# Fitting a nanobody to a mixed polar and nonpolar site on a chemosensory protein

A surface that mixes greasy side chains with charged ones sets a binder two tasks: it must cover the nonpolar atoms without depriving their polar neighbors of hydrogen bonds. The target here, a chemosensory protein from Obtectomera, presented such a surface across its helices and its amino terminus. The binder was a nanobody of 125 residues.

Target sequence: MTFLKCILGLGKCTAEGRELKSHITDALENECAKCTEKQKDGVKYVMKHMIKYKVDDWKKLTDKYDPENKYRTKYENQLREVEA

Starting nanobody sequence: QVQLVESGGGSVQAGGSLRLSCVASGDTLSILTVGWFRQAPGKEREGVAALLAFSGSTYYADSVKGRFTVSLDNAKNTVYLQMNSLKPEDTALYYCAALTRELRLTLDPEEYDYWGQGTQVTVSA

Folding the sequences together gives this model.
């Protein structure tokens, strides 16, 4: 995904990518302390998506922004969608 | 696998309004952007409106800006297209489409990988 390169600082960001980067990094560094409720919902949506469909990309993201695993496992436990 | 089903099409007189619905099912969490497209007979499919699932951000074709509004109801996995001030030129088969491969707000149909079967909108003079 091109937006992953943007968030990791490895490529250019679209306007959509910059918006996501600001909030998803706050989610992983500070448990979204700077997010509005709407922004928390949007970030959770993207994290659910990555945990389910892009687990390798999720690992790269959390290794960079949450290397001490302060929040990663909590998010994985809270947001992993059970397949029916 | 994402399944999309449009509804709400019909016939109206110019100046009228219709609301289209697009119900998503299957791997709905894979959806990053939902788009509305239309195709009139003998014409190419053109983008009408798009909505980013995570933020609610929207983008509209110039021909419909100010008249059409796209919105999302996450609880129902449904995207709506509210069409106001309809013109005969809006007559087309309207499609809902989902983009799952990239986080982009775009009206380029080549970017979208899942499509509904379409719902007919007919606007008479």
């Amino acid at each position: 995904m091109t937006f992953l390169k943007c968030i990791l600082g490895l490529g250019k960001c679209t306007a959509e990518g910059r918006e996501l980067k600001s909030h998803i990094t706050d989610a992983l560094e500070n448990e979204c302390a700077k997010c509005t409720e709407k922004q928390k919902d949007g970030v959770k949506y993207v994290m659910k998506h990555m945990i389910k469909y892009k687990v390798d990309d999720w690992k790269k993201l959390t290794d960079k922004y949450d290397p001490e695993n302060k929040y990663r496992t909590k998010y994985e436990n809270q947001l992993r969608e059970v397949e029916a | 696998q994402v399944q999309l089903v449009e509804s709400g099409g019909g016939s109206v007189q110019a100046g009228g309004s219709l609301r289209l619905s697009c119900v998503a099912s299957g791997d709905t969490l894979s959806i990053l952007t939902v788009g509305w497209f239309r195709q009139a007979p003998g014409k190419e499919r053109e983008g009408v409106a798009a909505l980013l699932a995570f933020s609610g951000s929207t983008y509209y074709a110039d021909s419909v800006k100010g008249r059409f509004t796209v919105s999302l109801d996450n609880a129902k996995n449904t995207v709506y297209l509210q069409m106001n001030s309809l013109k005969p030129e809006d007559t087309a088969l309207y499609y809902c489409a989902a983009l799952t491969r990239e986080l982009r707000l775009t009206l380029d149909p080549e970017e979208y990988d899942y499509w509904g079967q379409g719902t007919q909108v007919t606007v008479s003079a």

Residues are numbered sequentially along each chain, without an antibody numbering scheme. All structures and outcomes below were computed, and none was verified in the laboratory.

At the start, the nanobody's CDR1 loop lay along target Tyr45 to Tyr53, CDR2 reached toward target Leu20 and Val46, and CDR3 met the amino terminus and target Glu16. Each mutant was made from the running best and compared with it. Mutations always refer to the binder.

## F54Q/E102L

Binder Phe54 in CDR2 rested against target Glu19, Leu20, Gly42 and Val46, while binder Glu102 in CDR3 hydrogen-bonded to target Thr2. The predicted effect of F54Q/E102L on binding was strongly unfavorable, and no reliable pose emerged. Losing either the aromatic ring or the carboxylate could have been responsible.

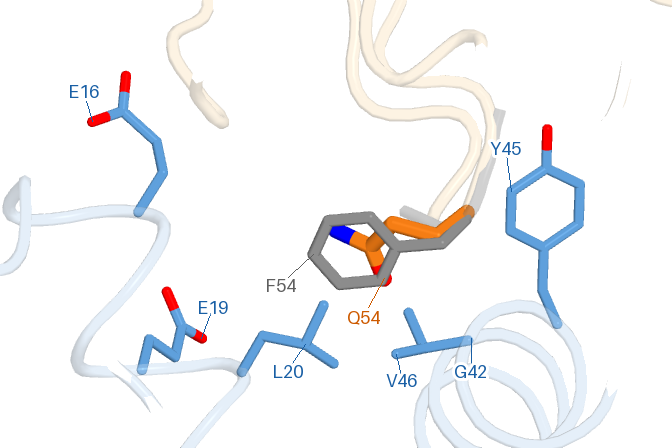
F54Q near target Glu19, Leu20, Gly42 and Val46, with the old side chain in gray, the new one in orange and target residues in blue. Throughout, dashed lines are the polar contacts of just the one model drawn; the description keeps to bonds found in a majority of the models.

## S57T/E102P

Binder Ser57 in CDR2 only grazed target Glu19, and Glu102 held target Thr2. By the model's reckoning, S57T/E102P was a far weaker binder than the running best and could not be placed with confidence. Proline lacks a carboxylate and constrains the backbone, making it the likelier cause.

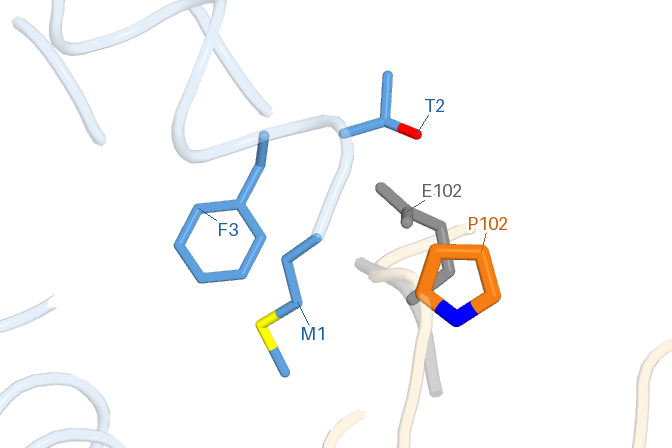
E102P beside target Met1, Thr2 and Phe3, with the mutant laid onto the earlier pose.

## L29V/E102T/L105R

Binder Leu29 in CDR1 lay among target Tyr45, Lys48, His49, Lys52 and Tyr53. In CDR3, Glu102 bonded to target Thr2 and the Leu105 backbone to target Glu16. The nanobody bearing L29V/E102T/L105R was predicted to stick far worse than the running best. Its pose was unresolved, although shorter side chains at 29 and 102 may have fallen short of their partners.

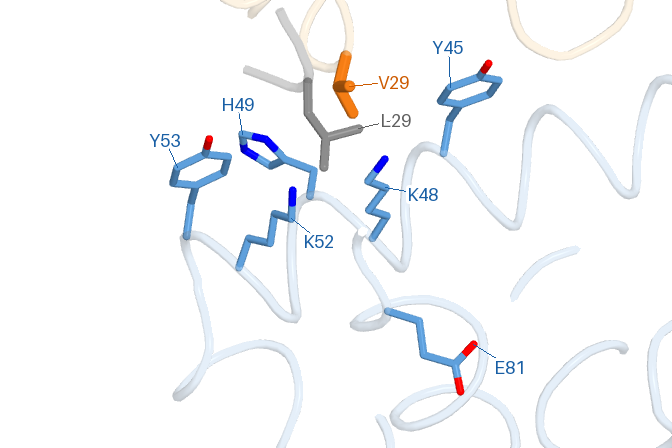
L29V among target Tyr45, Lys48, His49, Lys52 and Tyr53.

## A53V/F54Y/L103I

Binder Ala53 touched target Tyr45, Phe54 covered the patch around target Leu20, and Leu103 contacted target Phe3, Glu16 and Leu20. Predicted affinity increased following A53V/F54Y/L103I, and this mutant became the running best.

Binder Val53 stayed against target Tyr45. Tyr54 retained target Leu20, Gly42 and Val46 and added a hydrogen bond to the Glu16 backbone, while Ile103 met target Met1, Phe3, Leu20 and Val46. The bond from binder Leu105 to Glu16 was lost. Fuller nonpolar coverage and the new hydroxyl may both have helped, but no mutation was isolated.

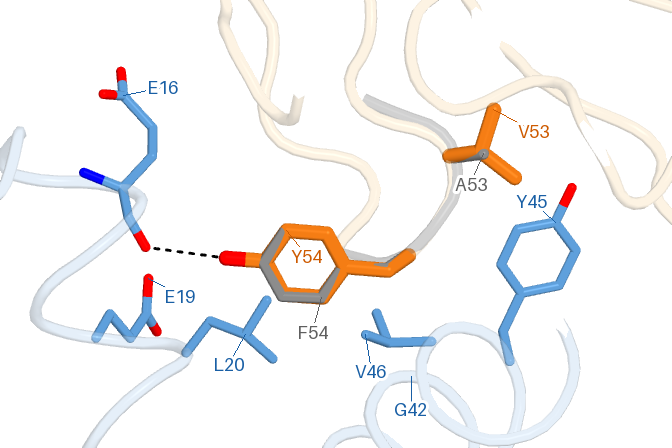
F54Y and A53V near target Glu16, Leu20, Tyr45 and Val46.

## L29G/Y54F/E102G

Binder Leu29 lay along the helix carrying target His49, Tyr54 bonded to target Glu16, and Glu102 now bonded to the backbone of target Thr2 and Phe3. For L29G/Y54F/E102G, modelled affinity declined steeply, leaving no trustworthy pose. Phenylalanine had served at 54 originally, so the glycines, which remove side chains and loosen loops, seemed the likelier causes.

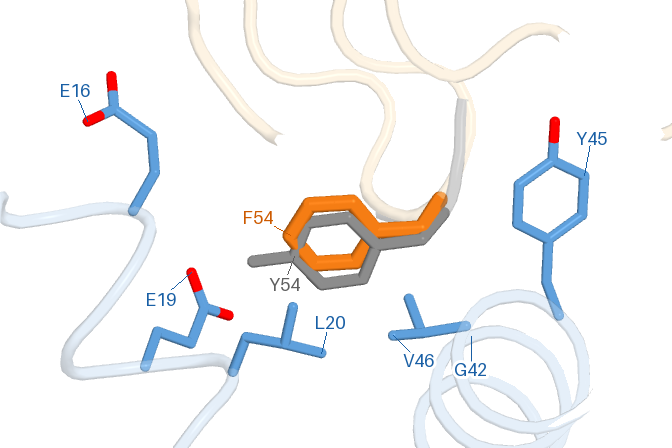
Y54F near target Glu16, Glu19, Leu20 and Val46.

## L29I/R101Y

Binder Leu29 contacted target His49 and its neighbors, whereas Arg101 in CDR3 only brushed target Met1. The computed effect of L29I/R101Y on binding was severely unfavorable, with no dependable pose. Isoleucine branches nearer the backbone than leucine and may have fitted poorly, but a new ring in CDR3 could equally have been at fault.

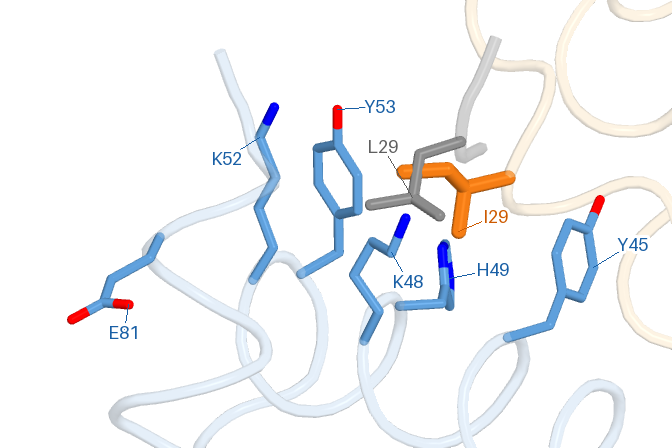
L29I among target Tyr45, His49, Lys52 and Tyr53.

## V53L/Y54H/T100Y

Binder Val53 leaned on target Tyr45, Tyr54 covered target Leu20 and Val46, and Thr100 in CDR3 lightly touched target His49 and Lys54. The model judged V53L/Y54H/T100Y a much weaker binder than the running best and found no convincing placement. Crowding at 53 or 100, or a smaller, more polar ring at 54, could explain this.

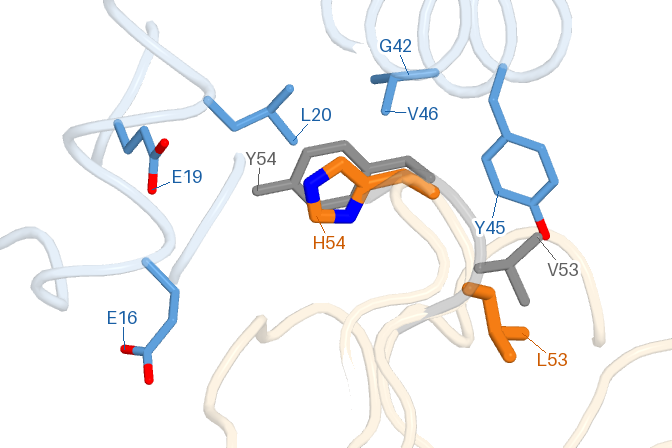
Y54H and V53L near target Glu16, Leu20, Tyr45 and Val46.

## L29T/L32Y/Y54L

Binder Leu29 and Leu32, both in CDR1, touched target His49, and Tyr54 lay over target Leu20, Gly42 and Val46. The nanobody carrying L29T/L32Y/Y54L was expected to hold the target far less well than the running best. Its pose was uncertain, and with both CDR1 and CDR2 altered, the cause could not be assigned.

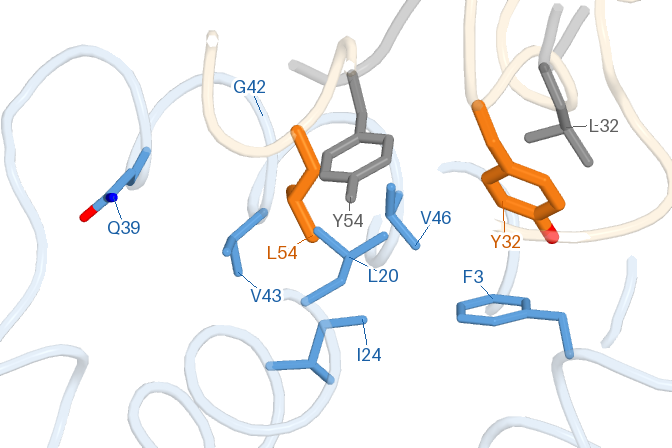
Y54L and L32Y with target Phe3, Leu20, Gly42 and Val46.

## D27K/V34L/E102D

In CDR1, binder Asp27 by now only skimmed target Tyr53, and Val34 made no steady contact. Glu102 bonded to the backbone of target Thr2 and Phe3. Following D27K/V34L/E102D, computed affinity rose, and all three mutations were carried forward.

Binder Lys27 settled against target Tyr53, while Leu34 remained out of contact. Asp102 kept the backbone bonds, added a hydrogen bond to Thr2 and touched Met1. A shorter carboxylate may suit the amino terminus, and lysine's long chain can lie against a ring, though their contributions were not separated.

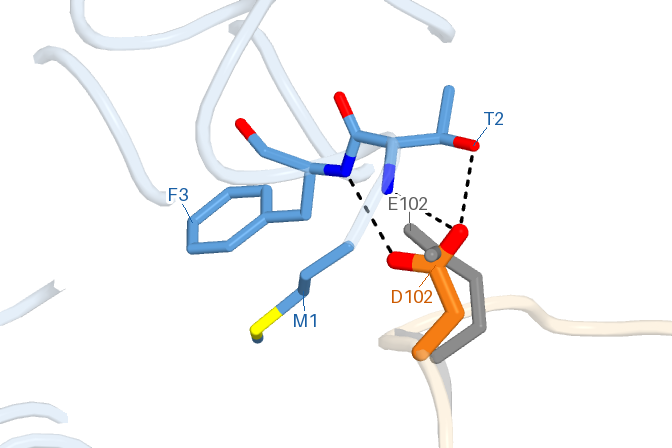
E102D beside target Met1, Thr2 and Phe3.

## I31L/Y54Q

Binder Ile31 in CDR1 made a backbone hydrogen bond to target Tyr45, and Tyr54 covered target Leu20, Gly42 and Val46. For I31L/Y54Q, predicted affinity declined. Both new residues kept those partners, so the contacts alone did not explain the loss. A flexible amide may cover nonpolar surface less well than a ring.

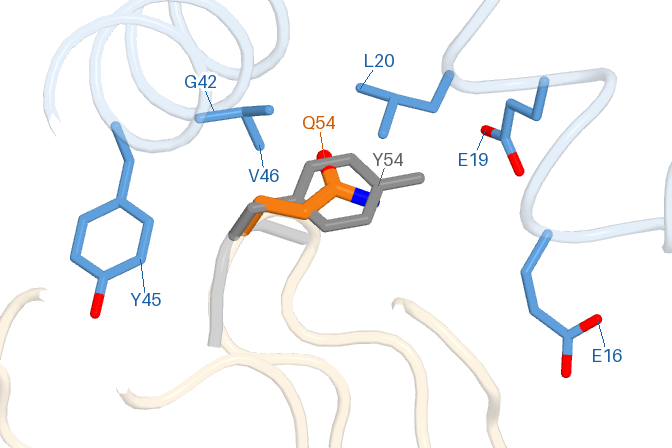
Y54Q near target Leu20, Gly42 and Val46.

## L29F/S30H/V53F

Binder Leu29 and Ser30 both touched target Tyr53, and binder Val53 touched target Tyr45. The modelled effect of L29F/S30H/V53F on binding was highly unfavorable, and no credible pose was found. The added rings may have crowded a helix face already bearing large side chains.

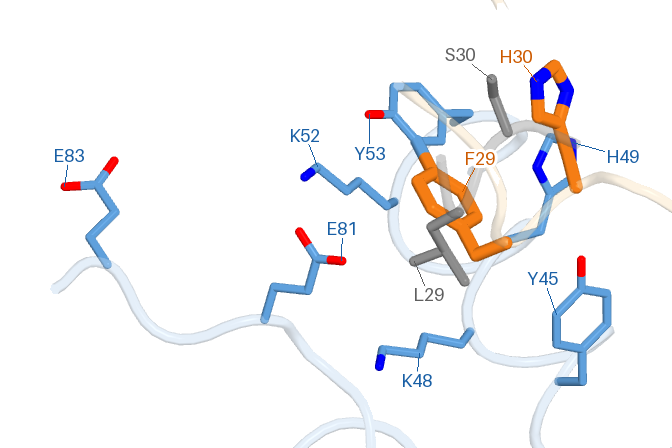
L29F and S30H near target Tyr45, His49 and Tyr53.

## G26K/S55N

Binder Gly26 in CDR1 had no steady partner, and Ser55 in CDR2 just reached target Lys38. By the model's estimate, G26K/S55N was a stronger binder than the running best, which it replaced.

Binder Lys26 made no lasting contact, and Asn55 only grazed target Glu19 and Lys38. Nearby, binder Tyr54 gained a hydrogen bond to Glu19, while Ile103 lost target Val46. The benefit may have been indirect, arising from a small adjustment of CDR2.

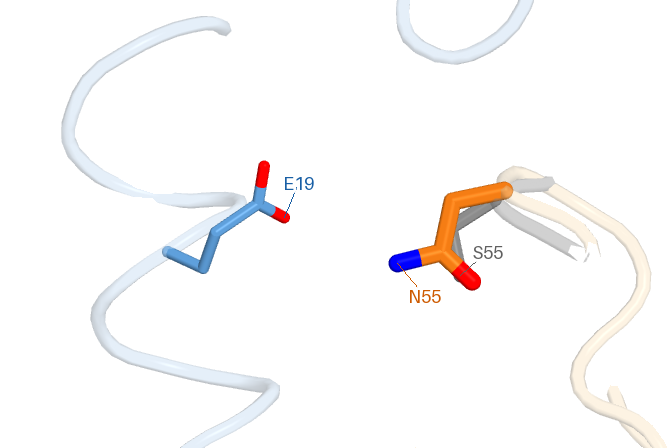
S55N beside target Glu19.

## K27L/Y54H/N55E

Binder Lys27 rested on target Tyr53, Tyr54 bonded to target Glu19, and Asn55 sat at the edge of that glutamate. The nanobody bearing K27L/Y54H/N55E was predicted to adhere much worse than the running best and lacked a reliable pose. Glu55 may have repelled Glu19, and histidine at 54 again accompanied a large loss.

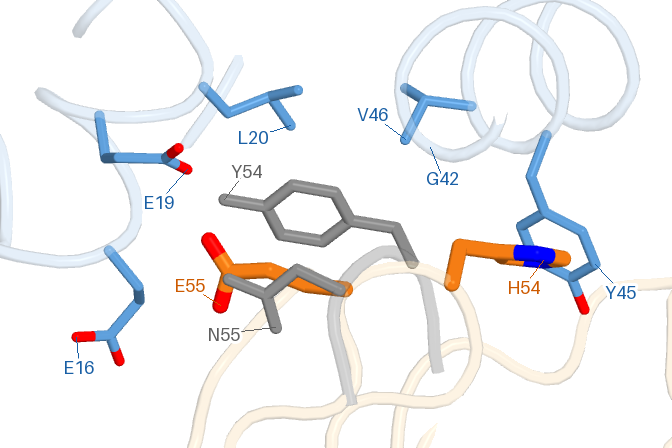
Y54H and N55E near target Glu16, Glu19 and Leu20, with the mutant laid onto the earlier pose.

## L29Q/Y54W/L105R

Binder Leu29 lay along the His49 helix, Tyr54 bonded to target Glu19, and the Leu105 backbone had regained target Glu16. Following L29Q/Y54W/L105R, predicted affinity was roughly maintained, and the running best was retained.

Binder Gln29 only brushed target Tyr53, and binder Lys27, Thr100 and Asp102 each lost an interaction. However, Trp54 covered target Glu19, Leu20, Gly42 and Val46, Leu32 reached target Phe3, and Arg105 kept the backbone bond. The larger ring may have offset the losses. Leu29 was evidently not indispensable in this combination.

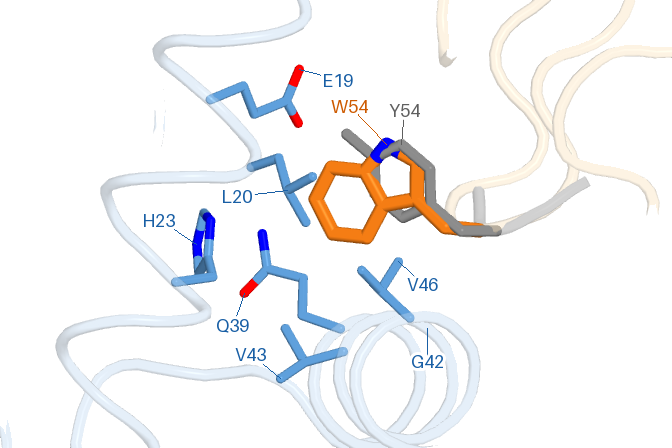
Y54W near target Glu19, Leu20, Gly42 and Val46.

## L29M/S30T/D102A

Binder Leu29 and Ser30 touched target Tyr53, and Asp102 bonded to target Thr2 and Phe3. For L29M/S30T/D102A, computed affinity fell sharply.

The pose shifted: binder Met29 only skimmed target His49 and Lys54, Thr30 moved onto target Tyr45 and His49, and the Thr28 backbone lost its bond to Tyr45. Ala102 made no hydrogen bonds. Removing the carboxylate while disturbing CDR1 probably loosened both ends of the interface.

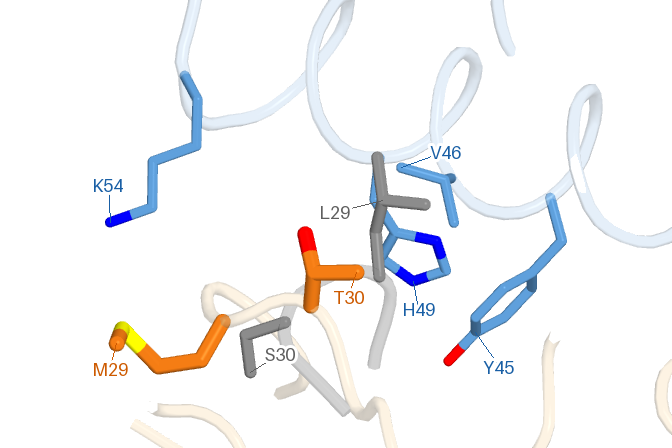
L29M and S30T near target Tyr45, His49 and Lys54, with the old binder laid onto the new pose.

## I31V/T33V

Binder Ile31 bonded through its backbone to target Tyr45, and Thr33 had no steady contact. The predicted effect of I31V/T33V on binding was essentially null, and neither mutation was kept. Val31 preserved the bond, as expected of a main-chain interaction, and Val33 stayed out of contact. Elsewhere, binder Ile103 exchanged target Leu20 for Val46, and Thr100 lost its backbone bond to target Lys54.

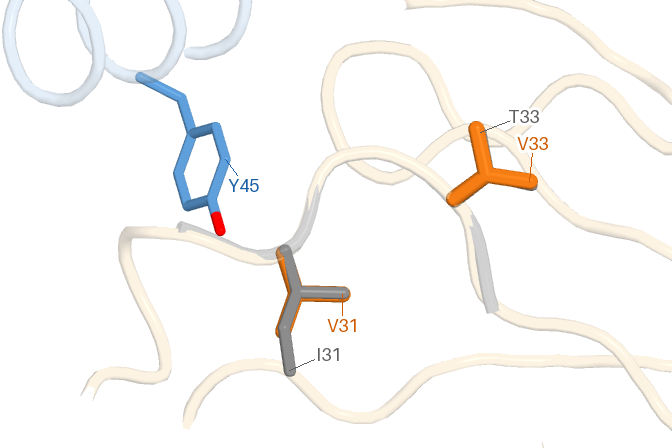
I31V and T33V near target Tyr45.

## The resulting design and what the site favors

The best design overall combined G26K/D27K/V34L/A53V/F54Y/S55N/E102D/L103I. It was predicted to bind far better than the starting nanobody, although confidence in its interface was moderate.

Final sequence: QVQLVESGGGSVQAGGSLRLSCVASKKTLSILTLGWFRQAPGKEREGVAALLVYNGSTYYADSVKGRFTVSLDNAKNTVYLQMNSLKPEDTALYYCAALTRDIRLTLDPEEYDYWGQGTQVTVSA

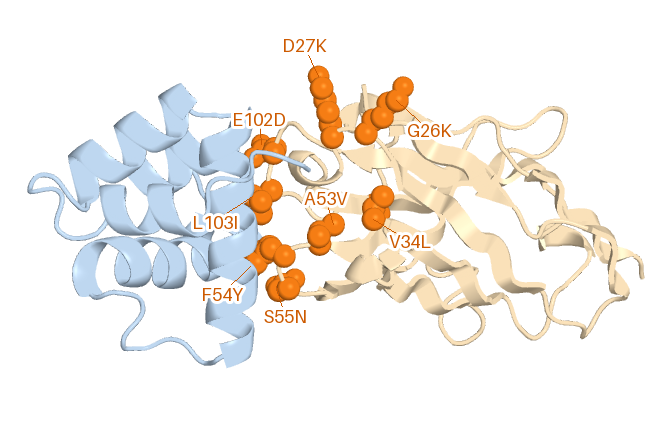
The final complex, with the target in pale blue, the binder in pale orange and side chains that differ from the start as orange spheres.

The predictions favored a carboxylate at binder position 102, facing the backbone of target Thr2 and Phe3, with aspartate in the best design. Every mutant lacking an acid there fared far worse, although each carried other mutations. They also favored a large aromatic residue at 54 over target Leu20, Gly42 and Val46. Tyrosine could additionally bond to Glu19, and tryptophan appeared tolerable. Aliphatic residues suited 53, against target Tyr45, and 103, against target Phe3 and Leu20.

In CDR1, leucine at 29 was the best-supported choice for the helix around target His49, with lysine at 27 beside target Tyr53. Positions 28, 31, 100 and 105 contributed backbone hydrogen bonds, and 31 and 105 accepted some side-chain variation. On this evidence, the predictions argued against removing the acid at 102, placing histidine, glutamine or leucine at 54, or adding several bulky residues at once against the Tyr45 helix.